# Reworking a nanobody against a Chlorobiales monooxygenase

The target is an antibiotic biosynthesis monooxygenase from Chlorobiales.

Target sequence: MIIRLVKMSFQPQESTRFLSLYKQVHPKILSFPGCVSVELLHEVHDEHAYTTYSLWQNNDALEAYRQSDFFKATWTEVRKMLRSKTLAISYRKVEI

Starting nanobody (numbered sequentially, not by an antibody scheme): QVQLVESGGGLVQAGGSLRLSCAASGSISNILRVGWYRQAPGKQRELVAAIRSDGSTFYADSVKGRFTLSRDNAKNTVYLQMNSLKPEDTAVYYCNVVIDTNYWGQGTQVTVSS

This is the structural model for those sequences.
């Protein structure tokens, strides 16, 4: 199980546009083979910061999504809306 | 509205087979993905198998070669053929359909005895 976090900080005027885009693309992301779940988180202390929290069954599933034409096209549009560089990190849960 | 009806769960000995069915009804145009999840007690829900509308598939490593997902589009039904069942396959199995969001069945118990 891979946890993928992508933190995005938006220009103030672009936040609503991003939310509209996310609503359209969310089910398509969910439809990718090996996608377990996708949620959008709003940062408590930054009105224009959002994080996608996604679970992928394995790294191959995540990479197949990230290398897709769908991802590349979506990211091209999202990149225009950002005010700063994104932070994207993949994690495995630590079982203690 | 989307309704998913699961069937085919039950008790089976290790090495046995079961076939799960999930019949979909209601507003089911434009299905993007169908699949099966499972959840064992005290464990996270995992994606077991999925087929996307473009025909691409996913199988969890723990079930590859033993489980086969198939569709009957005329009946709006998806099947999970589970062969060579192991006690670790014991879980509640959930049908899942992605359209505009996730839709879930009620779950069906699969119990594999040693």
């Amino acid at each position: 199980m891979i946890i993928r976090l992508v933190k995005m900080s938006f220009q103030p005027q672009e936040s609503t546009r991003f939310l509209s885009l996310y609503k359209q693309v969310h089910p398509k992301i969910l439809s990718f083979p090996g996608c377990v779940s996708v949620e959008l988180l709003h940062e408590v202390h930054d009105e224009h910061a959002y994080t996608t929290y996604s679970l992928w069954q394995n790294n191959d599933a995540l990479e197949a999504y990230r290398q897709s034409d769908f991802f590349k096209a979506t990211w091209t549009e999202v990149r225009k809306m950002l005010r700063s560089k994104t932070l994207a990190i993949s994690y495995r849960k630590v079982e203690i | 509205q989307v309704q998913l009806v699961e069937s085919g769960g039950g008790l089976v000995q290790a090495g046995g087979s079961l076939r799960l069915s999930c019949a979909a009804s209601g507003s089911i145009s434009n299905i993007l993905r169908v699949g099966w999840y499972r959840q064992a007690p005290g464990k996270q829900r995992e994606l077991v198998a999925a087929i996307r509308s473009d025909g691409s598939t996913f199988y969890a490593d723990s079930v590859k070669g033993r489980f086969t997902l198939s569709r009957d589009n005329a009946k709006n039904t998806v099947y999970l053929q589970m062969n060579s069942l192991k006690p670790e396959d014991t879980a509640v199995y959930y049908c899942n359909v992605v359209i505009d969001t996730n839709y879930w069945g009620q779950g069906t118990q699969v119990t594999v005895s040693s």

Every structure and binding effect described here is a computer prediction, not a measurement.

## The CDR3 edge and CDR1

Step 1 swaps Asp100 to Thr in the starting nanobody, which serves as the reference, the best design so far. Asp100, in the CDR3 loop, only grazes the target's Pro27. Does predicted binding go down?

Result: Yes, it drops sharply, and the model finds no reliable way to dock the variant. So slight a contact does not explain the loss.

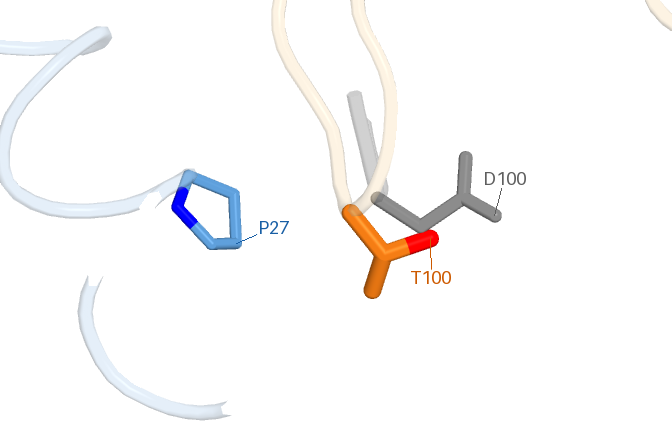
Asp100 to Thr overlaid on the reference pose, with the old side chain in gray, the new one in orange and the target's Pro27 in blue. Only one of the repeated predictions is pictured each time, with dashes for its possible hydrogen bonds; a bond that most other predictions lack is treated as absent in the text.

Step 2 tries Asp100 to Tyr, putting a large ring at the same spot beside the target's Pro27. Does this reduce predicted affinity?

Result: Yes, greatly, again with no trustworthy placement. Since a small and a large neutral residue both fare badly, the aspartate's charge or its influence on loop shape may matter.

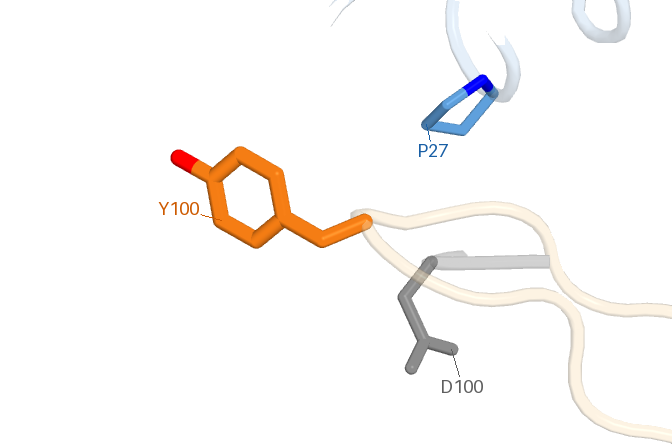
Asp100 to Tyr, with the target's Pro27.

Step 3 moves to CDR1, where Arg33 hydrogen-bonds to the target backbone at Leu30, Phe32 and Cys35 and rests against Ser31. True or false: Arg33 to Tyr strengthens predicted binding.

Result: False; it gets far weaker, and the binder's position becomes uncertain. Arginine can donate hydrogen bonds to several backbone carbonyls at once, which a tyrosine hydroxyl probably cannot replace.

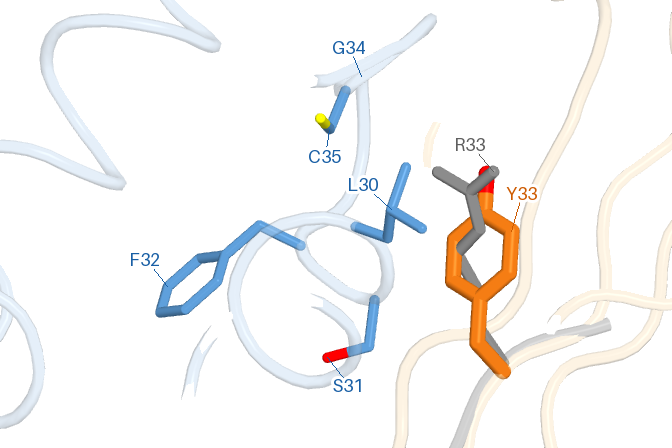
Arg33 to Tyr overlaid on the reference pose, with target residues Leu30 through Phe32, Gly34 and Cys35.

Step 4 swaps Thr101 to Lys in CDR3, where the threonine just brushes the target's Pro27. Does this tighten or loosen the modelled complex?

Result: Neither; it is about the same, so Thr101 stays. Lysine makes the same faint contact, suggesting that this position contributes little.

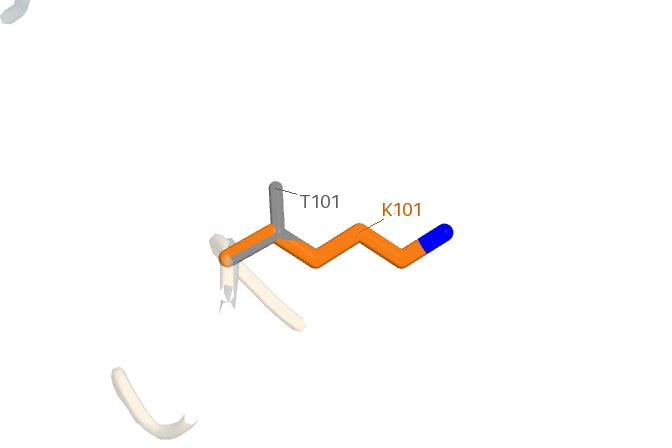
Thr101 to Lys, with no target residue near enough to draw.

## CDR2 and the target's loop

Step 5 swaps Phe58 to Tyr. This CDR2 ring lies against the target's Pro33, Gly34 and Gln57. Is the variant predicted to bind worse?

Result: Yes, worse, and no dependable complex emerges. The added hydroxyl may be awkward to accommodate in this arrangement.

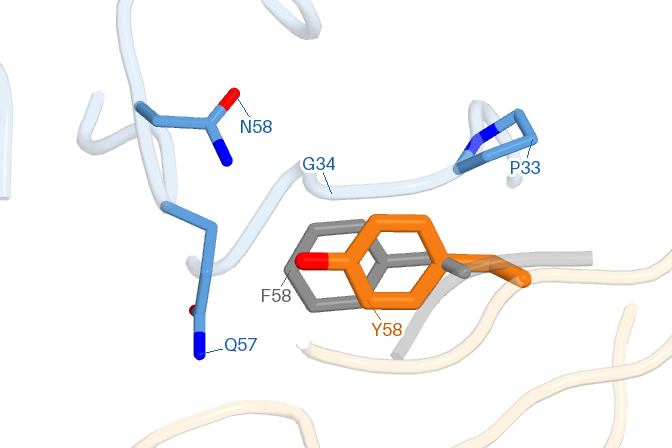
Phe58 to Tyr, with the target's Pro33, Gly34, Gln57 and Asn58.

Step 6 swaps Arg52 to Pro, also in CDR2. The arginine hydrogen-bonds to the target's Ser31 and lies along Ser31, Phe32 and Pro33. Is the variant expected to bind more tightly or more loosely than the reference?

Result: Much more loosely, without a convincing docked position. Proline lacks both the reach and the hydrogen-bond donors, and it may also distort the start of the loop.

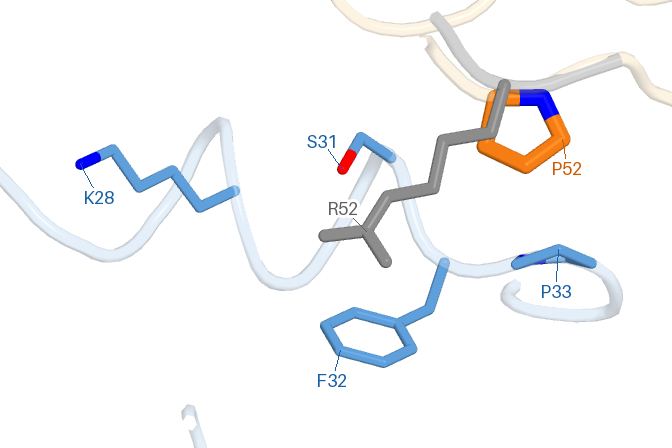
Arg52 to Pro overlaid on the reference pose, with the target's Lys28, Ser31, Phe32 and Pro33.

## CDR3 against the target's helix

Step 7 swaps Val98 to Pro. This CDR3 valine sits against Pro27 and Leu30 in a target helix. Does predicted binding go down?

Result: No, it rises substantially, and this variant becomes the reference. Pro98 keeps both contacts and adds a hydrogen bond from its backbone to the target's Ser31. Its rigid ring may hold CDR3 in a shape that suits the helix.

The whole binder also shifts. Its Leu32 leaves the target's Pro27 and Lys28, and its framework residue Leu47 meets the target's Val36. Arg33 now leans on the target's Leu30, trading its hydrogen bond with that residue's backbone for one with Val36's.

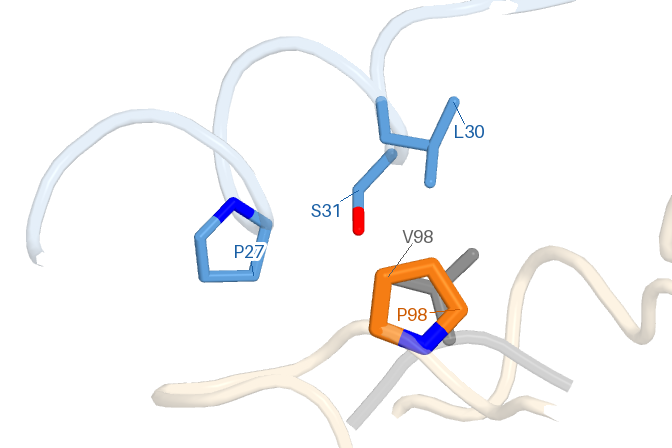
Val98 to Pro, with the target's Pro27, Leu30 and Ser31.

Step 8 swaps the new Pro98 to Met, at that same contact with the target's Pro27, Leu30 and Ser31. Does this reduce predicted affinity?

Result: Yes, severely, and the model cannot place the binder with confidence. Methionine is hydrophobic like valine and proline, but long and flexible, so compactness and backbone restraint probably matter here.

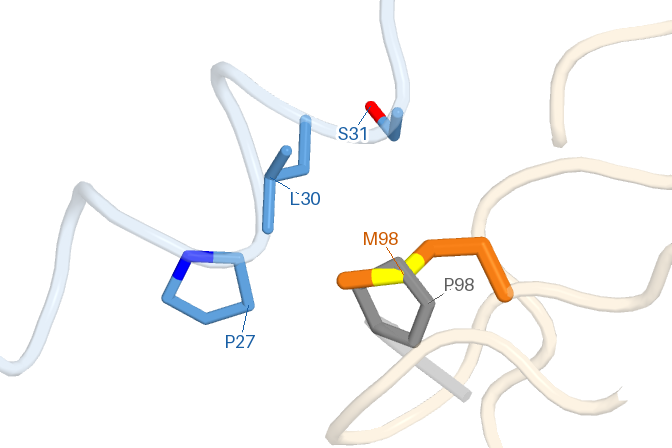
Pro98 to Met, with the target's Pro27, Leu30 and Ser31.

## CDR1 and its neighbors

Step 9 concerns the binder's Leu32, which now only skims the target's Ser31. True or false: Leu32 to Ile strengthens predicted binding.

Result: False; it is essentially unchanged. Isoleucine touches the serine just as lightly, so moving the branch point seems to matter little.

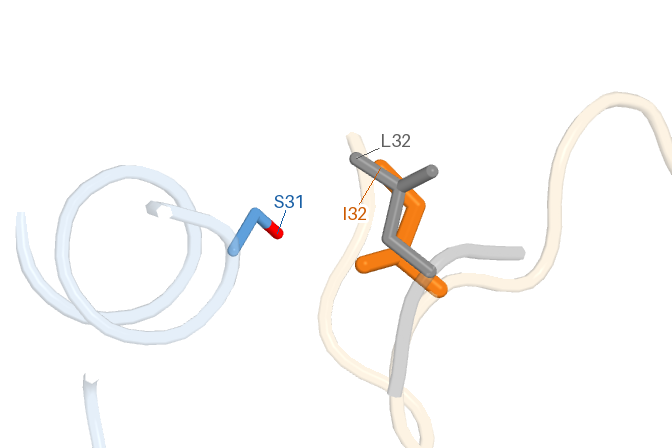
Leu32 to Ile, with the target's Ser31.

Step 10 tries the smaller Leu32 to Val at that glancing contact with the target's Ser31. In the model, does the complex tighten or loosen?

Result: Neither, and Leu32 is kept. Valine sits more snugly against the serine without any clear benefit, which suggests a forgiving position.

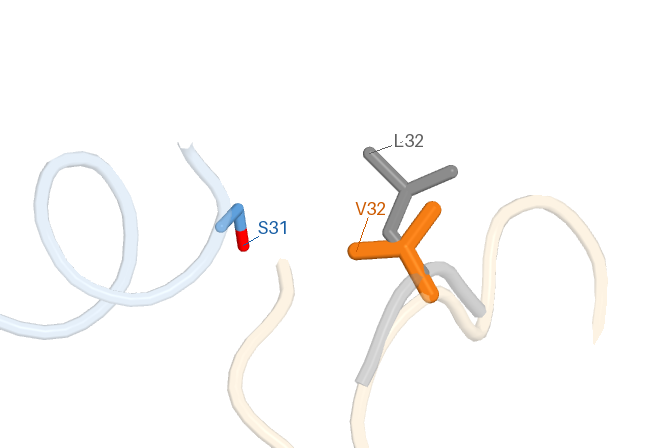
Leu32 to Val, with the target's Ser31.

Step 11 repeats Arg33 to Tyr, now with Pro98 present. Here the arginine leans on the target's Leu30 and hydrogen-bonds to the backbone of its Val36. Is the variant predicted to bind worse?

Result: Yes, far worse, with no credible docking. The arginine's partners have changed, but its hydrogen bonding still appears hard to replace.

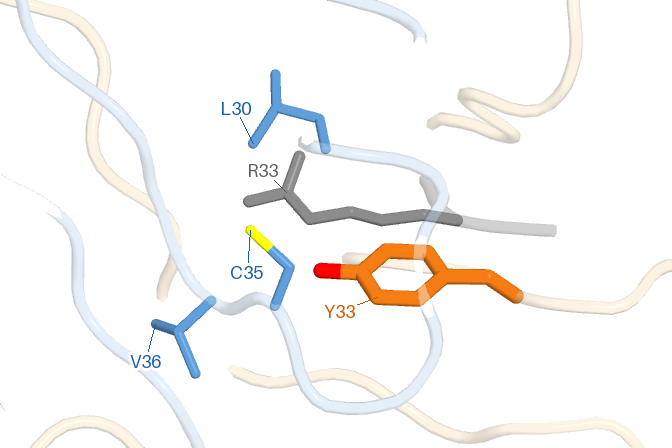
Arg33 to Tyr, with the target's Leu30, Cys35 and Val36.

## CDR2 and CDR3 on either side

Step 12 revisits Phe58 to Tyr. Since the shift, the binder's Phe58 rests on the target's Met1 and Val36. Is predicted binding tighter or looser than in the reference?

Result: Neither; it is about equal, and Phe58 stays. Tyrosine keeps the same partners, and this setting presumably has room for the hydroxyl. A swap that hurts in one pose can be harmless in another.

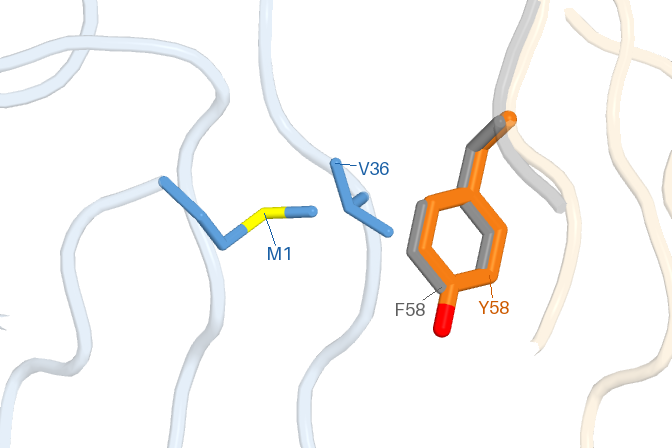
Phe58 to Tyr, with the target's Met1 and Val36.

Step 13 swaps Asn102 to Gln in CDR3. The asparagine hydrogen-bonds to the target's His26 and contacts its Pro27. Does predicted binding go down?

Result: Yes, steeply, leaving no well-defined complex. Moving the neutral amide one carbon farther out may spoil its fit with the histidine, though that hardly explains so large a loss.

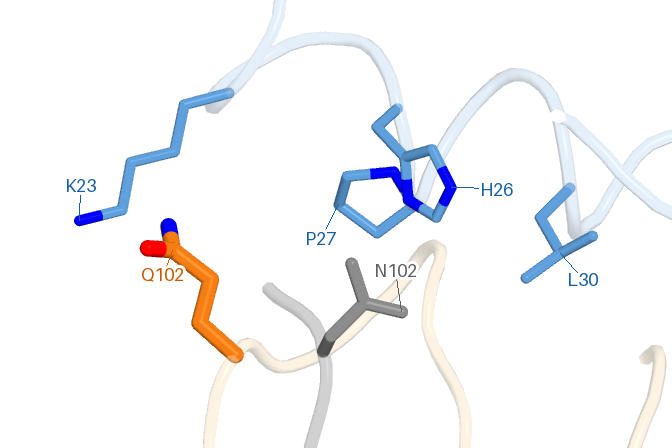
Asn102 to Gln overlaid on the reference pose, with the target's Lys23, His26, Pro27 and Leu30.

Step 14 swaps Arg52 to Tyr. The arginine now hydrogen-bonds to the target backbone at Leu30, Ser31, Phe32 and Cys35, and touches Pro33. Does the swap reduce predicted affinity?

Result: No, it raises it, and Tyr52 joins Pro98 in the reference. Tyrosine lies across the target's Phe32, Pro33 and Gly34 while keeping a hydrogen bond to the Cys35 backbone. A flat ring with a polar tip plausibly suits this loop, offering reach that proline lacks.

Elsewhere, the binder's Arg33 regains its bond to the target's Leu30 backbone, and both it and the binder's Leu32 settle against Ser31. The binder's Asp61 loses a salt bridge with the target's Lys93, and Asn102 comes away from the target's Pro27.

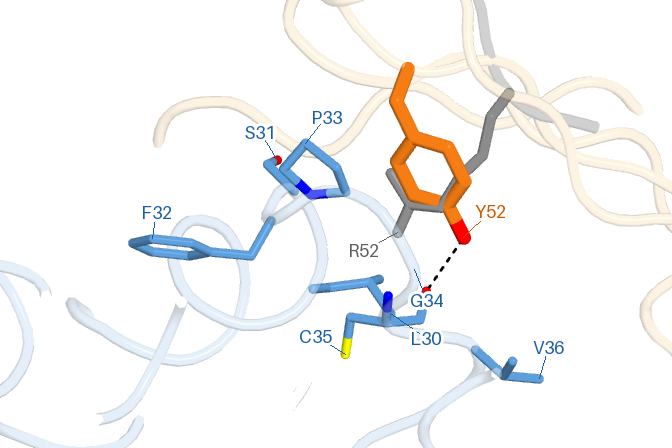
Arg52 to Tyr, with the target stretch from Leu30 to Val36.

## CDR1 at the target's backbone

Step 15 returns to Arg33, now hydrogen-bonded to the target backbone at Leu30 and Val36 and nestled against Leu30 and Ser31. True or false: Arg33 to Val strengthens predicted binding.

Result: False; it gets much weaker. The binder docks differently, with Val33 against the target's Gln24. A short nonpolar side chain cannot make those hydrogen bonds, which probably anchor the reference pose.

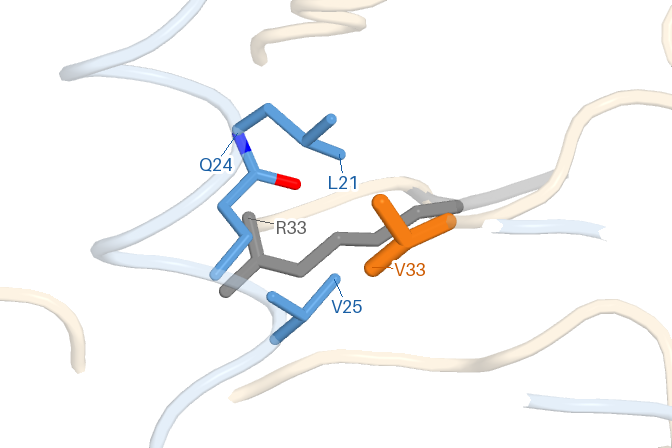
Arg33 to Val with the old binder overlaid on the new pose, showing the target's Leu21, Gln24 and Val25.

Step 16 tries Arg33 to Phe at the same site by the target's Leu30, Ser31 and Val36. Does the modelled complex tighten or loosen?

Result: It loosens greatly, and the docking becomes unreliable. With tyrosine, valine and phenylalanine all faring badly, the likely need is arginine's long, positively charged hydrogen-bond donor.

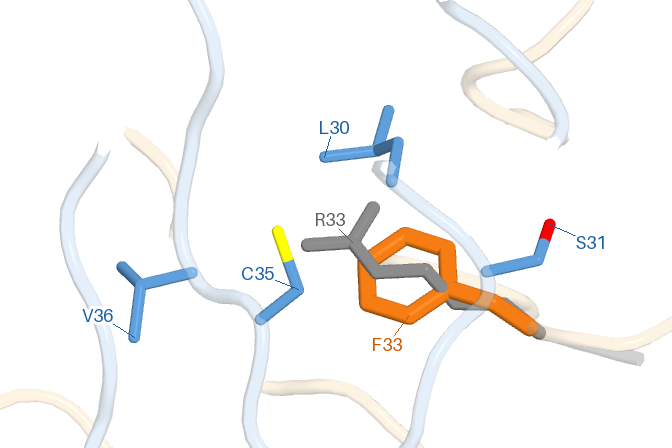
Arg33 to Phe overlaid on the reference pose, with the target's Leu30, Ser31, Cys35 and Val36.

## The flanks of CDR3 and CDR2

Step 17 swaps Asn102 to Ser. In the current reference, the asparagine only brushes the target's His26 and Leu30. Is the variant predicted to bind worse?

Result: Yes, worse. Serine makes no lasting contact with the target, and Pro98 loses its backbone bond to the target's Ser31. Serine may be too short to steady this end of CDR3.

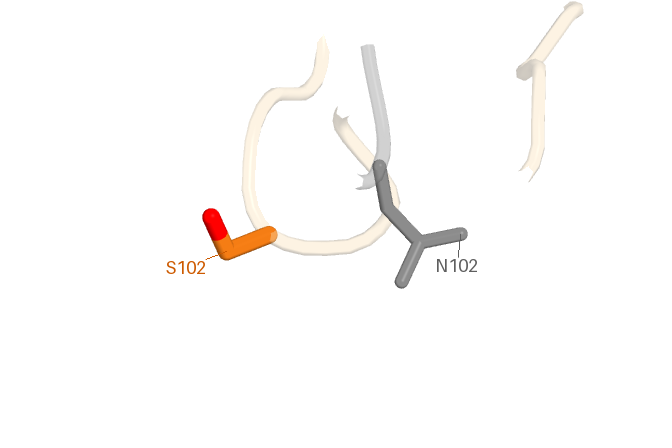
Asn102 to Ser with the old binder overlaid on the new pose and no target residue near enough to draw.

Step 18 swaps Ser56 to Arg in CDR2, where the serine grazes the target's Pro33. Is the variant expected to bind more tightly or more loosely than the reference?

Result: Neither; it binds about as well in the model, so Ser56 stays. Arginine reaches the target's Pro33, Gly34 and Gln57, but the cost of ordering a flexible side chain may offset the added contact.

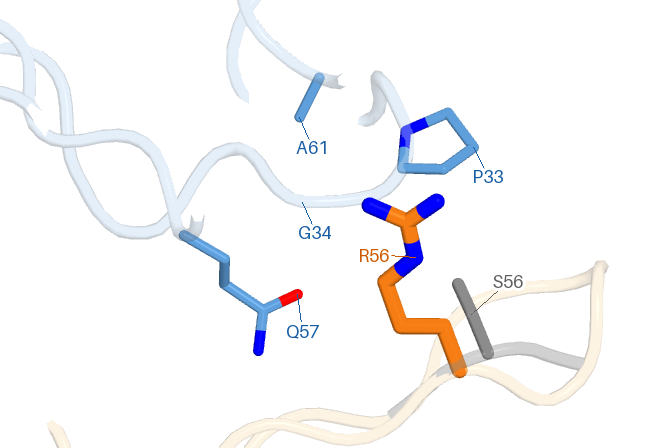
Ser56 to Arg, with the target's Pro33, Gly34, Gln57 and Ala61.

Step 19 swaps Asn102 to Glu, again starting from light contact with the target's His26 and Leu30. Does predicted binding go down?

Result: No, it goes up, and this variant becomes the reference. Glu102 hydrogen-bonds to the target's His26. The similarly sized glutamine fares badly in step 13, so the negative charge probably matters more than the length, although that step uses an earlier reference.

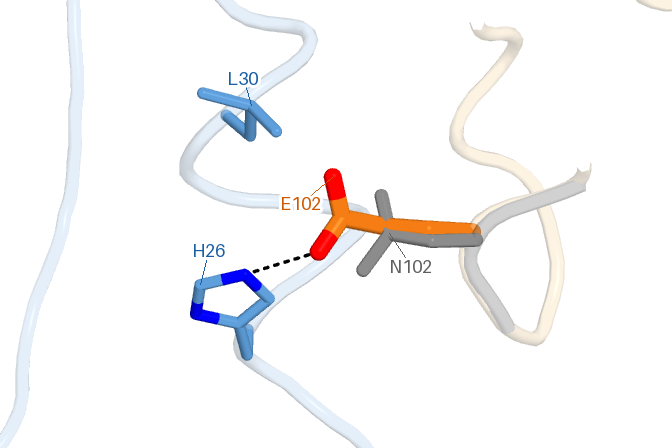
Asn102 to Glu, with the target's His26 and Leu30.

## The whole interface

The best design carries Val98 to Pro, Arg52 to Tyr and Asn102 to Glu. It is predicted to bind far better than the starting nanobody, with a confidently modelled interface.

Final sequence: QVQLVESGGGLVQAGGSLRLSCAASGSISNILRVGWYRQAPGKQRELVAAIYSDGSTFYADSVKGRFTLSRDNAKNTVYLQMNSLKPEDTAVYYCNVPIDTEYWGQGTQVTVSS

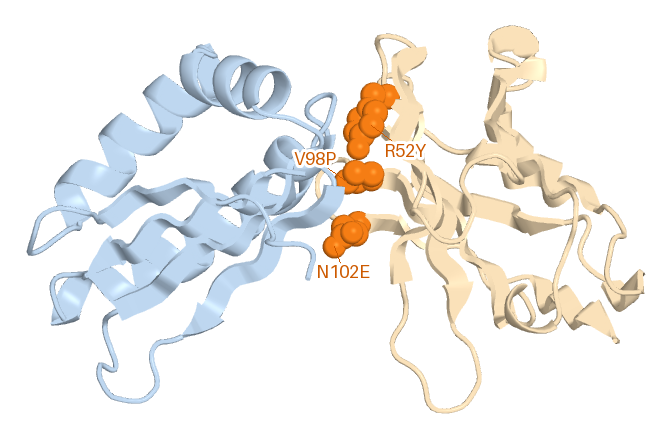
The final complex, with the target in pale blue, the binder in pale orange and the changed side chains as orange spheres.

The predictions favor a binder that grips the target from His26 to Val36, along a helix and the loop and strand that follow. At binder position 33 they favor arginine, bonding to the target backbone at Leu30, Cys35 and Val36. Position 98 does best with a compact, rigid proline against the target's Pro27 and Leu30. Position 52 suits tyrosine, which covers the target's loop and bonds to its Cys35 backbone, and position 102 suits glutamate facing the target's His26. The binder's Leu47 and an aromatic ring at 58 add nonpolar contact around the target's Val36.

Binder positions 32, 56 and 101 tolerate the swaps tried, with no predicted gain. The predictions argue against aromatic or small nonpolar residues at 33, proline at 52, methionine at 98, and glutamine or serine at 102. They also favor keeping Asp100, whose replacements are costly in the starting design even though it hardly meets the target.